# Shaping a nanobody to the helical face of an MSMEG_0570 family protein

A helical surface that mixes charged side chains with small nonpolar patches poses a chemical problem: a binder must cover the hydrophobic parts while leaving polar groups either paired or in water. Here the surface belongs to a bacterial MSMEG_0570 family protein, and the binder is a 118-residue nanobody. All structures and binding effects come from a computational model's assessment of the interface, not from measurement.

Target sequence: MPEMTFTVRWPDGDVEHCYSPSLVVHDHLQVGHRYTVQDFVDRSTAALTIASERVRVRYGFACTSSAATQEQIRRSAAAHAPTDVVEVLRMHPPLPVEVTR

Starting nanobody: EVQLVESGGRLVRTGGSLRLSCAASGSVSSIDYMGWFRQAPGKEREVVALILYNSGYTWHADFVKGRFTISRDNAKNTVYLQMNSLKPEDTAVYYCAASVSGDGFDYWGQGTQVTVSS

Computed backbone of the complex, before any changes:
């Protein structure tokens, strides 16, 4: 199952690298887009919840890395107002021509 | 424990509309997210829409955007999928699912068949 990273800039300028066990994050976030902190948390939570479900189906156990990323994001988001802005800087690998889920 | 019961699936004509319901019972206060999934014969189950309980955020897959809408009636512990402009390719068994853990979907309904004829 292909994995990916997404890199964001928080409102204070801090740059953070986030991991996903699935490319599904591409369905929820776009490189170069800006989101409110609340919207980014919602989108990343939705994406990582789906990613975790795919790991459970494929391998039969809970995905600890998806849960860790969700907690990482919640912790970083807590330092900012929900209306502040987060920018998605990079997503790697980029979405291929044929999407693998 | 959470129990989910879907209803509303039936045969409709292309261009028609349909509303699916998912009634939740049991430990419903523990639900963080709900979603609609679908599975057509010979295909993998795919996410159609999600709703996050704490923020009210909704998300819809691109292949249904503008046609389907997920919504929630908090008082009835029921989530809906309003399906408009139905196409034959929307034919599938539709499942509602609930996430209690935040890591995937822990509870699933039995599914309701939607068939769209030309």

Numbering is sequential along each chain, with no antibody scheme. Target residues are marked as such, and all others are the nanobody's. Each round mutates the reference, meaning the best design so far, and is compared with it.

## Round 1: D103L/G104A/F105E

In CDR3, the Asp103 backbone hydrogen-bonds to target Ser52 and Arg56, and Gly104 grazes the same helix. Phe105 rests on target Thr49 and Glu53, with backbone bonds to target Glu53 and Arg56.

Predicted affinity decreases sharply. All three positions disengage, and the nanobody shifts, pairing its Arg45 with target Glu53. Repulsion between Glu105 and target Glu53 may contribute, though no mutation is isolated.

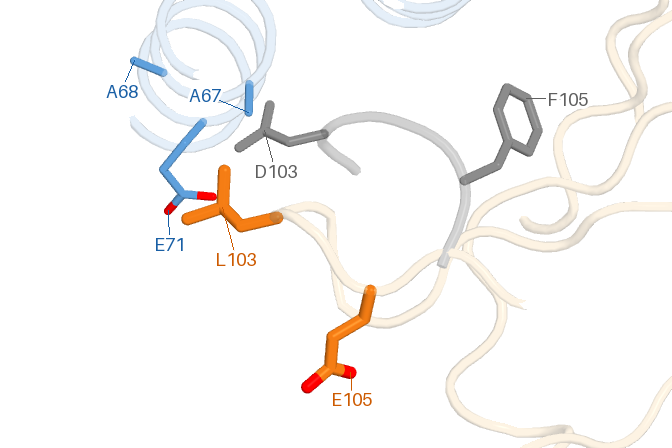
D103L and F105E near target Ala67, Ala68 and Glu71, with the old binder laid onto the new pose (old side chains gray, new orange, target blue). In every panel, a dashed line is a polar contact in that particular model; some don't hold up in repeat predictions, and the text doesn't count them.

## Round 2: L52Y/Y57H/D103T

In CDR2, Leu52 touches target Asp42 and Thr45, and Tyr57 lies against target Asp42 and Arg43. Asp103 contributes its backbone bonds.

The variant underperforms badly in silico. The model cannot place it reliably, so contacts offer no explanation.

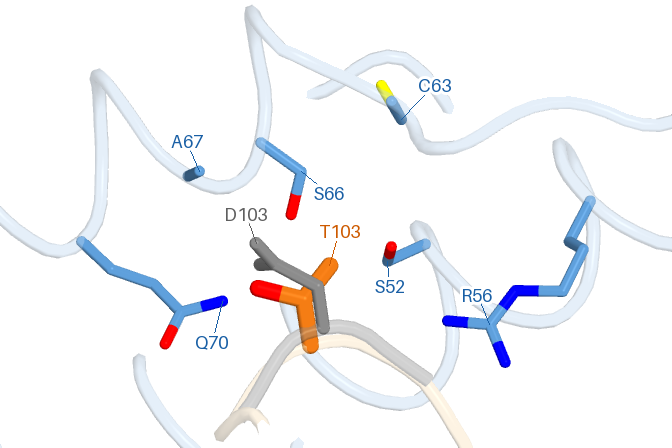
D103T overlaid on the reference pose, near target Ser52, Arg56 and Gln70.

## Round 3: F105Y

This mutation adds a hydroxyl to the ring that covers target Thr49 and Glu53.

Predicted affinity is essentially unchanged, and the reference stays. Tyr105 keeps the packing and backbone bond with target Glu53, while the Gly104 backbone gains a bond to target Ser52. Either aromatic ring seems to fit.

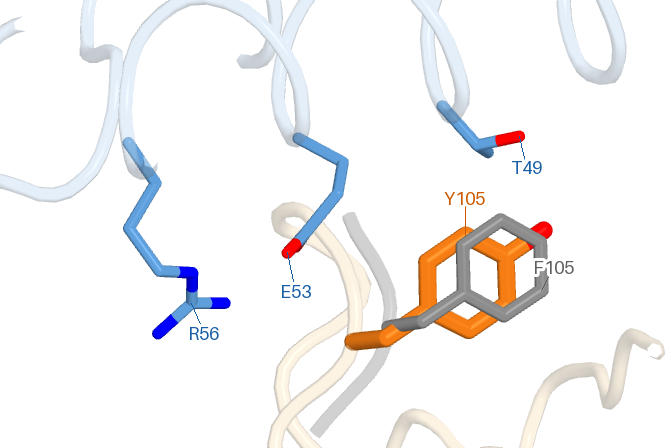
F105Y beside target Thr49, Glu53 and Arg56.

## Round 4: Y57W

Tyr57, against target Asp42 and Arg43, becomes a larger aromatic.

The mutation is predicted to diminish binding greatly. No dependable complex emerges, perhaps because the indole is too broad for this spot.

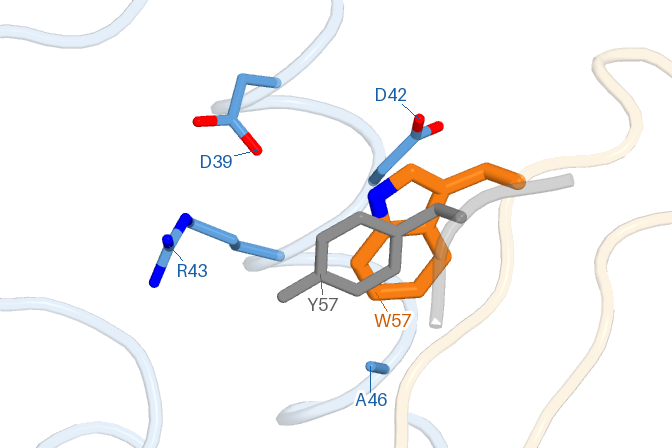
Y57W with target Asp39, Asp42, Arg43 and Ala46.

## Round 5: L52D

A carboxylate replaces the leucine side chain touching target Asp42 and Thr45.

Predicted affinity decreases steeply, and the nanobody's placement becomes uncertain. Aspartate probably sacrifices nonpolar packing while bringing a like charge toward target Asp42.

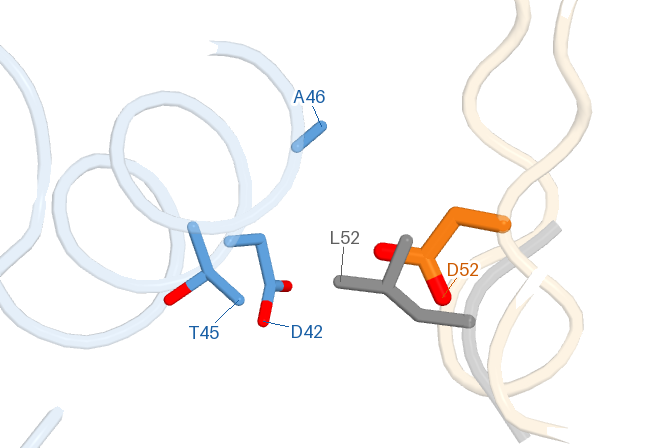
L52D beside target Asp42, Thr45 and Ala46.

## Round 6: Y33I/Y57L/D103L

Tyr33 in CDR1 covers target Thr45 and Thr49, Tyr57 meets target Asp42 and Arg43, and Asp103 bonds to target Ser52 and Arg56. All become aliphatic.

The variant performs on par with the reference in silico and is not kept. Ile33 and Leu57 retain the tyrosines' partners, Leu103 trades the backbone bonds for contact with target Ala67, and Phe37 and Phe105 reach target Ile50. In this combination, neither tyrosine ring appears essential.

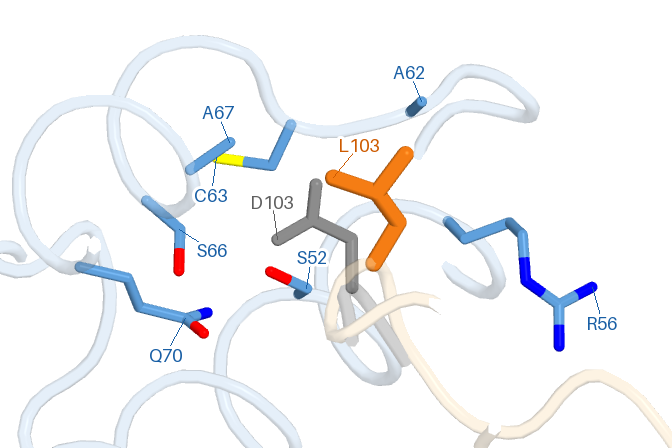
D103L among target Ser52, Arg56, Ala67 and Gln70.

## Round 7: G104I

Gly104, which skims target Thr49, Ser52, Glu53 and Arg56, gains a branched side chain.

This variant underperforms by a wide margin in silico, with no well-defined binding mode. The loop may run too close to the helix for a side chain, or need backbone angles that favor glycine.

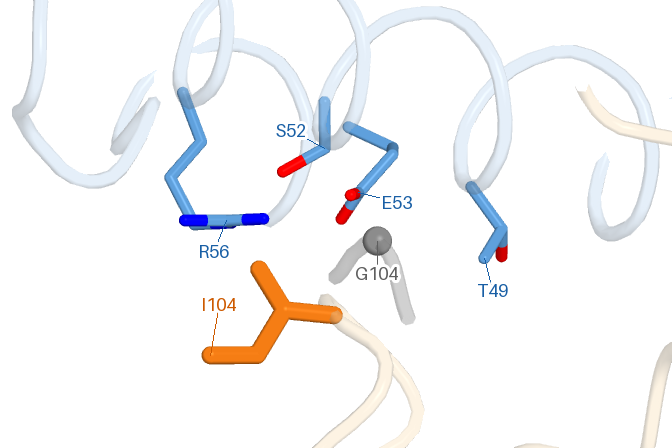
G104I facing target Thr49, Ser52, Glu53 and Arg56.

## Round 8: W59Q

Trp59 in CDR2 hydrogen-bonds to the backbone of target Asp27 and leans on target His28.

A large decrease in predicted affinity follows, and the model settles on no clear complex. Glutamine can also donate a hydrogen bond, so the indole's shape and surface probably matter.

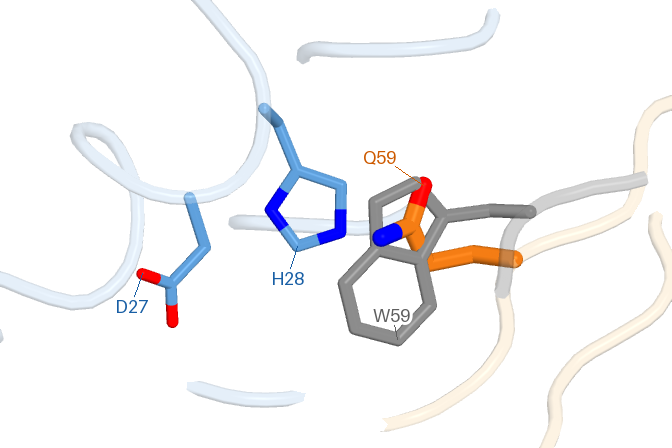
W59Q next to target Asp27 and His28.

## Round 9: F105N

A small amide replaces the ring lying over target Thr49 and Glu53.

The mutation is predicted to diminish binding. Asn105 makes no lasting contact, and the nanobody shifts, again pairing Arg45 with target Glu53. With rounds 1 and 3, this suggests that an aromatic ring holds CDR3 in place.

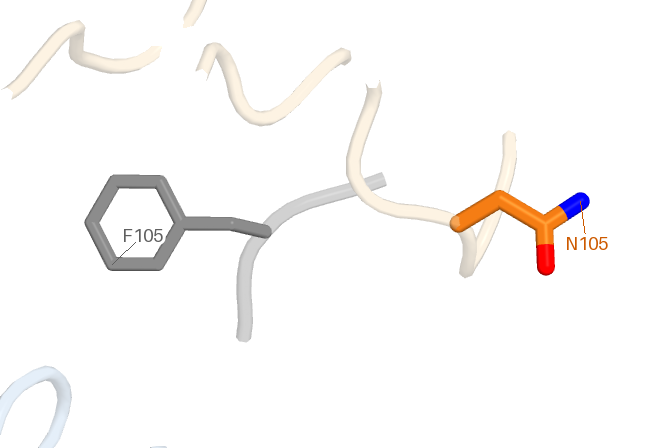
F105N with the old binder laid onto the new pose and no target residue near enough to draw.

## Round 10: N54S/Y57G/G104M

Asn54 has no regular partner, Tyr57 contacts target Asp42 and Arg43, and Gly104 brushes the helix.

In silico, the variant strongly underperforms and cannot be positioned with confidence. Bulk at 104 is a plausible cause given round 7, as is losing the side chain at 57.

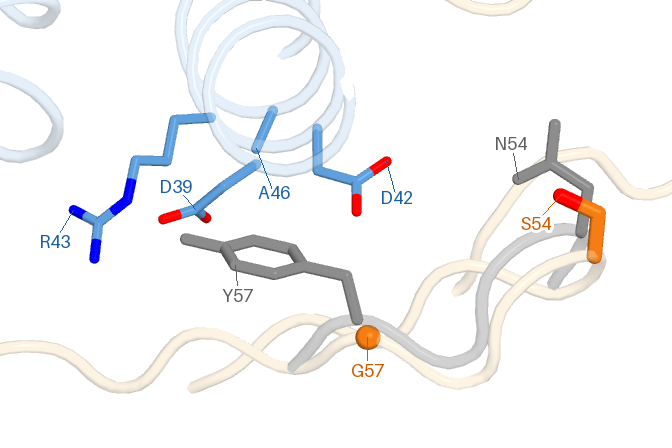
Y57G and N54S overlaid on the reference pose, with target Asp39, Asp42 and Arg43.

## Round 11: Y33K/L52V/D106A

Tyr33 sits on target Thr45 and Thr49, Leu52 meets target Asp42 and Thr45, and Asp106 forms a salt bridge with target Arg56.

Predicted affinity increases, and this variant becomes the reference. Lys33 lies along target Thr45, Ala46 and Thr49, despite the like charge of nearby target Arg74. Val52 touches only target Asp42, and the salt bridge is gone. Elsewhere, Tyr57 gains a hydrogen bond to target His28, and Glu44 reaches target Val57. These mixed changes do not clearly explain the gain.

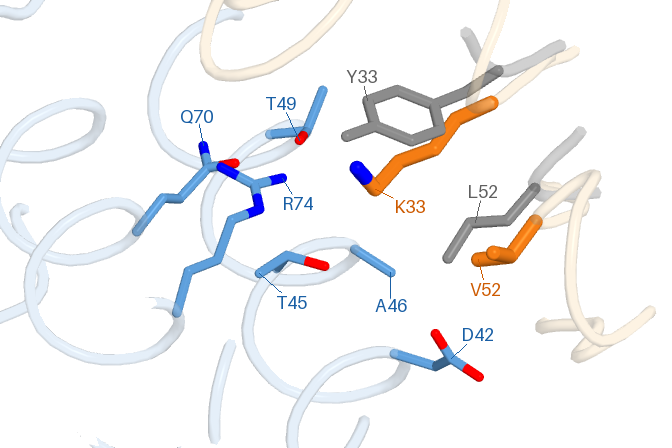
Y33K and L52V with target Asp42, Thr45, Thr49 and Arg74.

## Round 12: V52L

Val52, in contact with target Asp42, reverts to leucine.

The reversion is predicted to boost binding and is carried forward with Lys33 and Ala106. Leu52 regains target Thr45 and Tyr57 returns to target Asp42, while Lys33 keeps only target Thr49. Leucine's longer reach likely fills the space better, suggesting that round 11 gains in spite of valine.

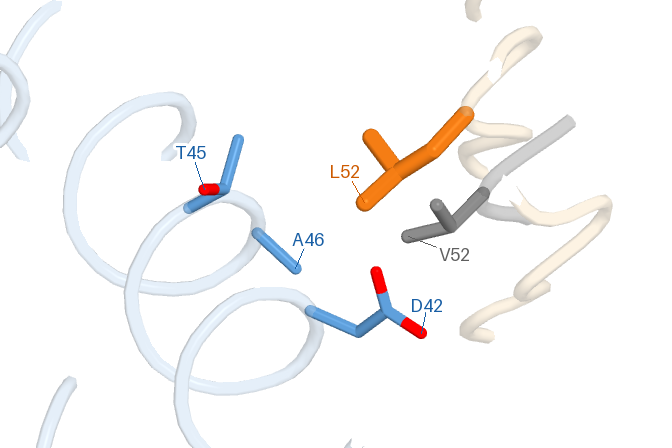
V52L beside target Asp42, Thr45 and Ala46.

## Round 13: D103T

In the current reference, Asp103 has no persistent target partner.

Predicted affinity holds about level, so the mutation is not kept. Thr103 is equally unengaged, which may explain the indifference.

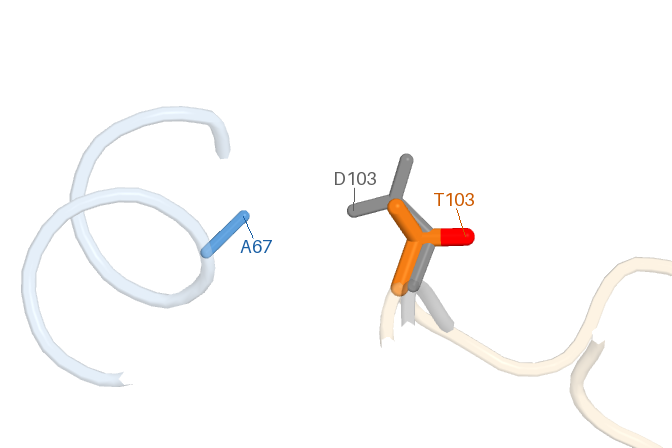
D103T near target Ala67.

## Round 14: L50T/S55K/W59L

Leu50 touches target Ala46, Ser55 hydrogen-bonds to target Asp42, and Trp59 now contacts target His28 and Ile50.

The combination is predicted to diminish binding severely and yields no trustworthy structure. Losing the indole may contribute, as in round 8, but the three effects cannot be separated.

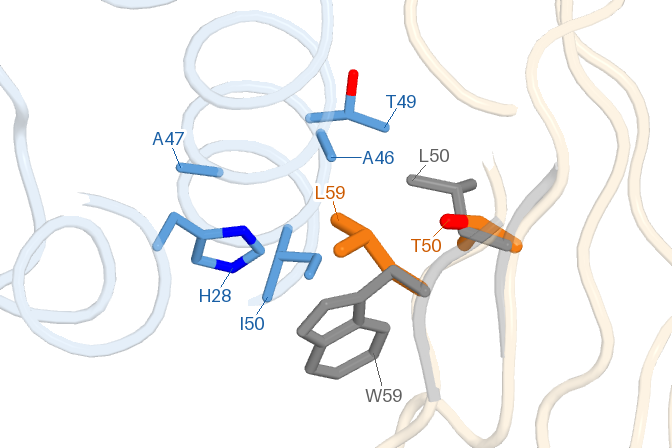
W59L and L50T overlaid on the reference pose, with target His28, Ala46 and Ile50.

## Round 15: S55Y

Ser55, bonded to target Asp42, gives way to a much larger hydroxyl-bearing residue.

The variant underperforms heavily in silico. Tyr55 touches and hydrogen-bonds to target Gln38 instead. Its hydroxyl apparently overshoots the carboxylate, and the new partner does not compensate.

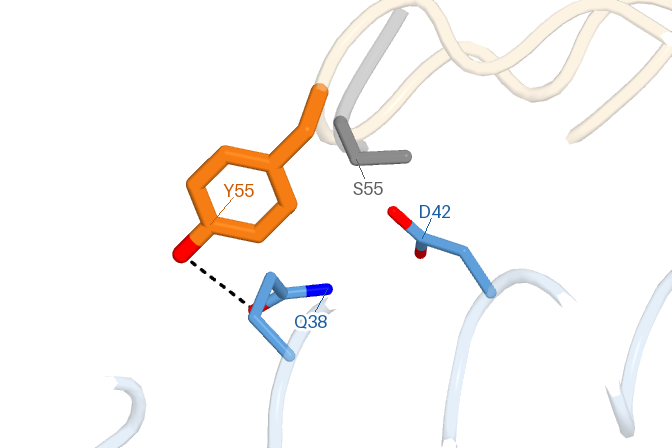
S55Y with target Gln38 and Asp42.

## Round 16: K33L/Y57L/G104I

Lys33 rests on target Thr49 and Tyr57 on target Asp42 and Arg43, while Gly104 grazes target Glu53 and Arg56.

Predicted affinity decreases greatly, leaving the binding geometry unresolved. G104I is the likeliest cause, since it is damaging alone in round 7, whereas Leu57 is tolerated in round 6.

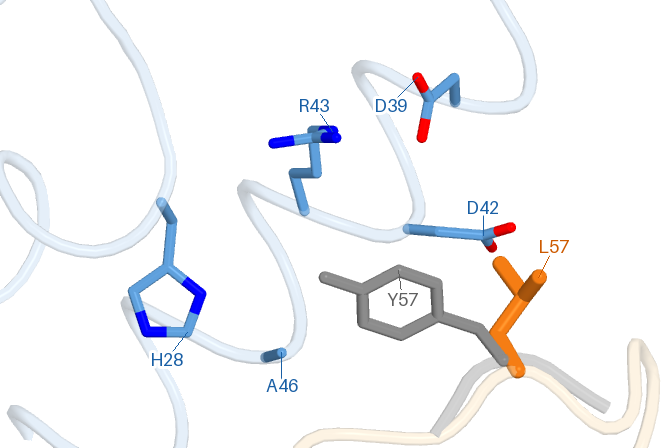
Y57L overlaid on the reference pose, near target His28, Asp42 and Arg43.

## Round 17: K33L/S55I/G104N

These mutations alter Lys33 at target Thr49, Ser55 at target Asp42, and Gly104 near target Glu53 and Arg56.

The design markedly underperforms in silico, with no reliable placement. Isoleucine lacks serine's hydroxyl and asparagine may crowd the loop, so either could contribute.

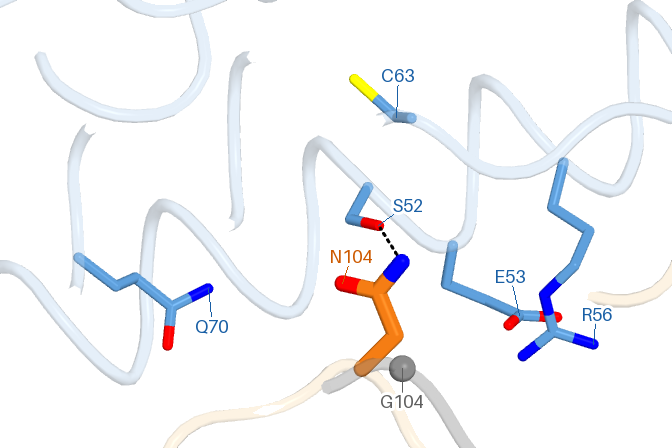
G104N among target Ser52, Glu53, Arg56 and Gln70.

## Round 18: K33I/D103T/A106D

Lys33 touches target Thr49, while neither Asp103 nor Ala106 engages the target consistently.

The variant outperforms the reference in silico and replaces it. Ile33 covers target Thr49, the Thr103 backbone bonds to target Ser52, and Asp106 does not recover its salt bridge. Hydrogen bonds return between Trp59 and target Asp27, and between Gly102 and target Gln70. Isoleucine may suit the methyl group of target Thr49 while removing a charge near target Arg74, but its effect is not isolated.

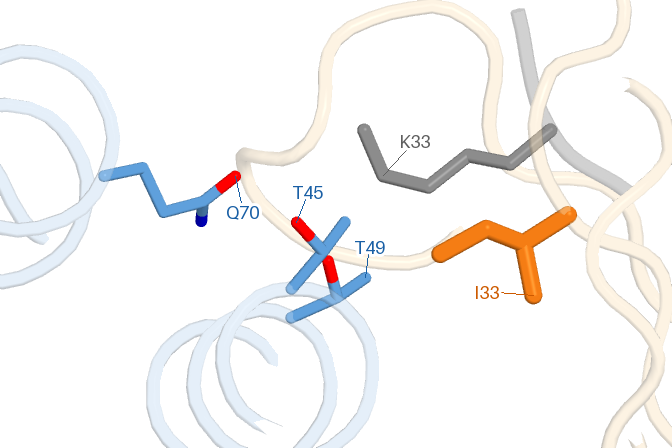
K33I with target Thr45, Thr49 and Gln70.

## What this target wants from a binder

The round 18 design is the best overall. It differs from the start only by Y33I/D103T, yet its predicted affinity is far higher.

Final nanobody: EVQLVESGGRLVRTGGSLRLSCAASGSVSSIDIMGWFRQAPGKEREVVALILYNSGYTWHADFVKGRFTISRDNAKNTVYLQMNSLKPEDTAVYYCAASVSGTGFDYWGQGTQVTVSS

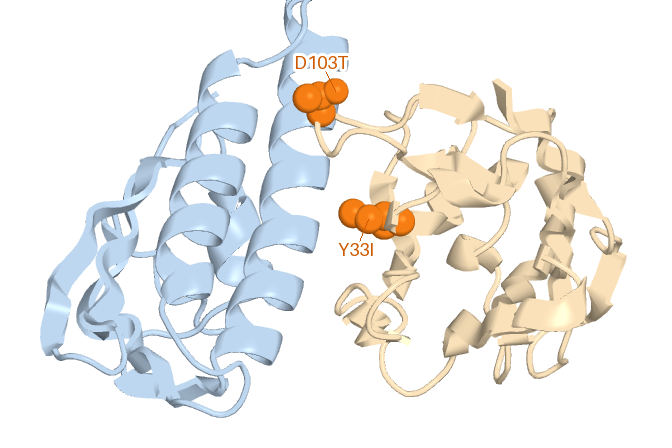
The final complex, with the target pale blue, the nanobody pale orange, and the Y33I/D103T side chains as orange spheres.

The predictions favor nonpolar cover for target Ala46, Thr49 and Ile50, supplied by Ile33, Leu50, framework Phe37 and Val47, and an aromatic ring at 105. Around target Asp42, they favor leucine at 52, a small hydrogen-bonding serine at 55, and tyrosine at 57, where leucine is tolerated in one combination. Tryptophan at 59 is preferred against target Asp27 and His28.

CDR3 makes its final hydrogen bonds through its backbone, to target Ser52, Glu53 and Gln70, and the salt bridge from 106 appears dispensable. Threonine at 103 is neutral alone and part of a predicted gain only in combination. Position 104 is best left as glycine, since every variant replacing it underperforms badly in silico. The predictions also argue against an acid at 52, bulk at 55, tryptophan at 57, and loss of the ring at 59 or 105.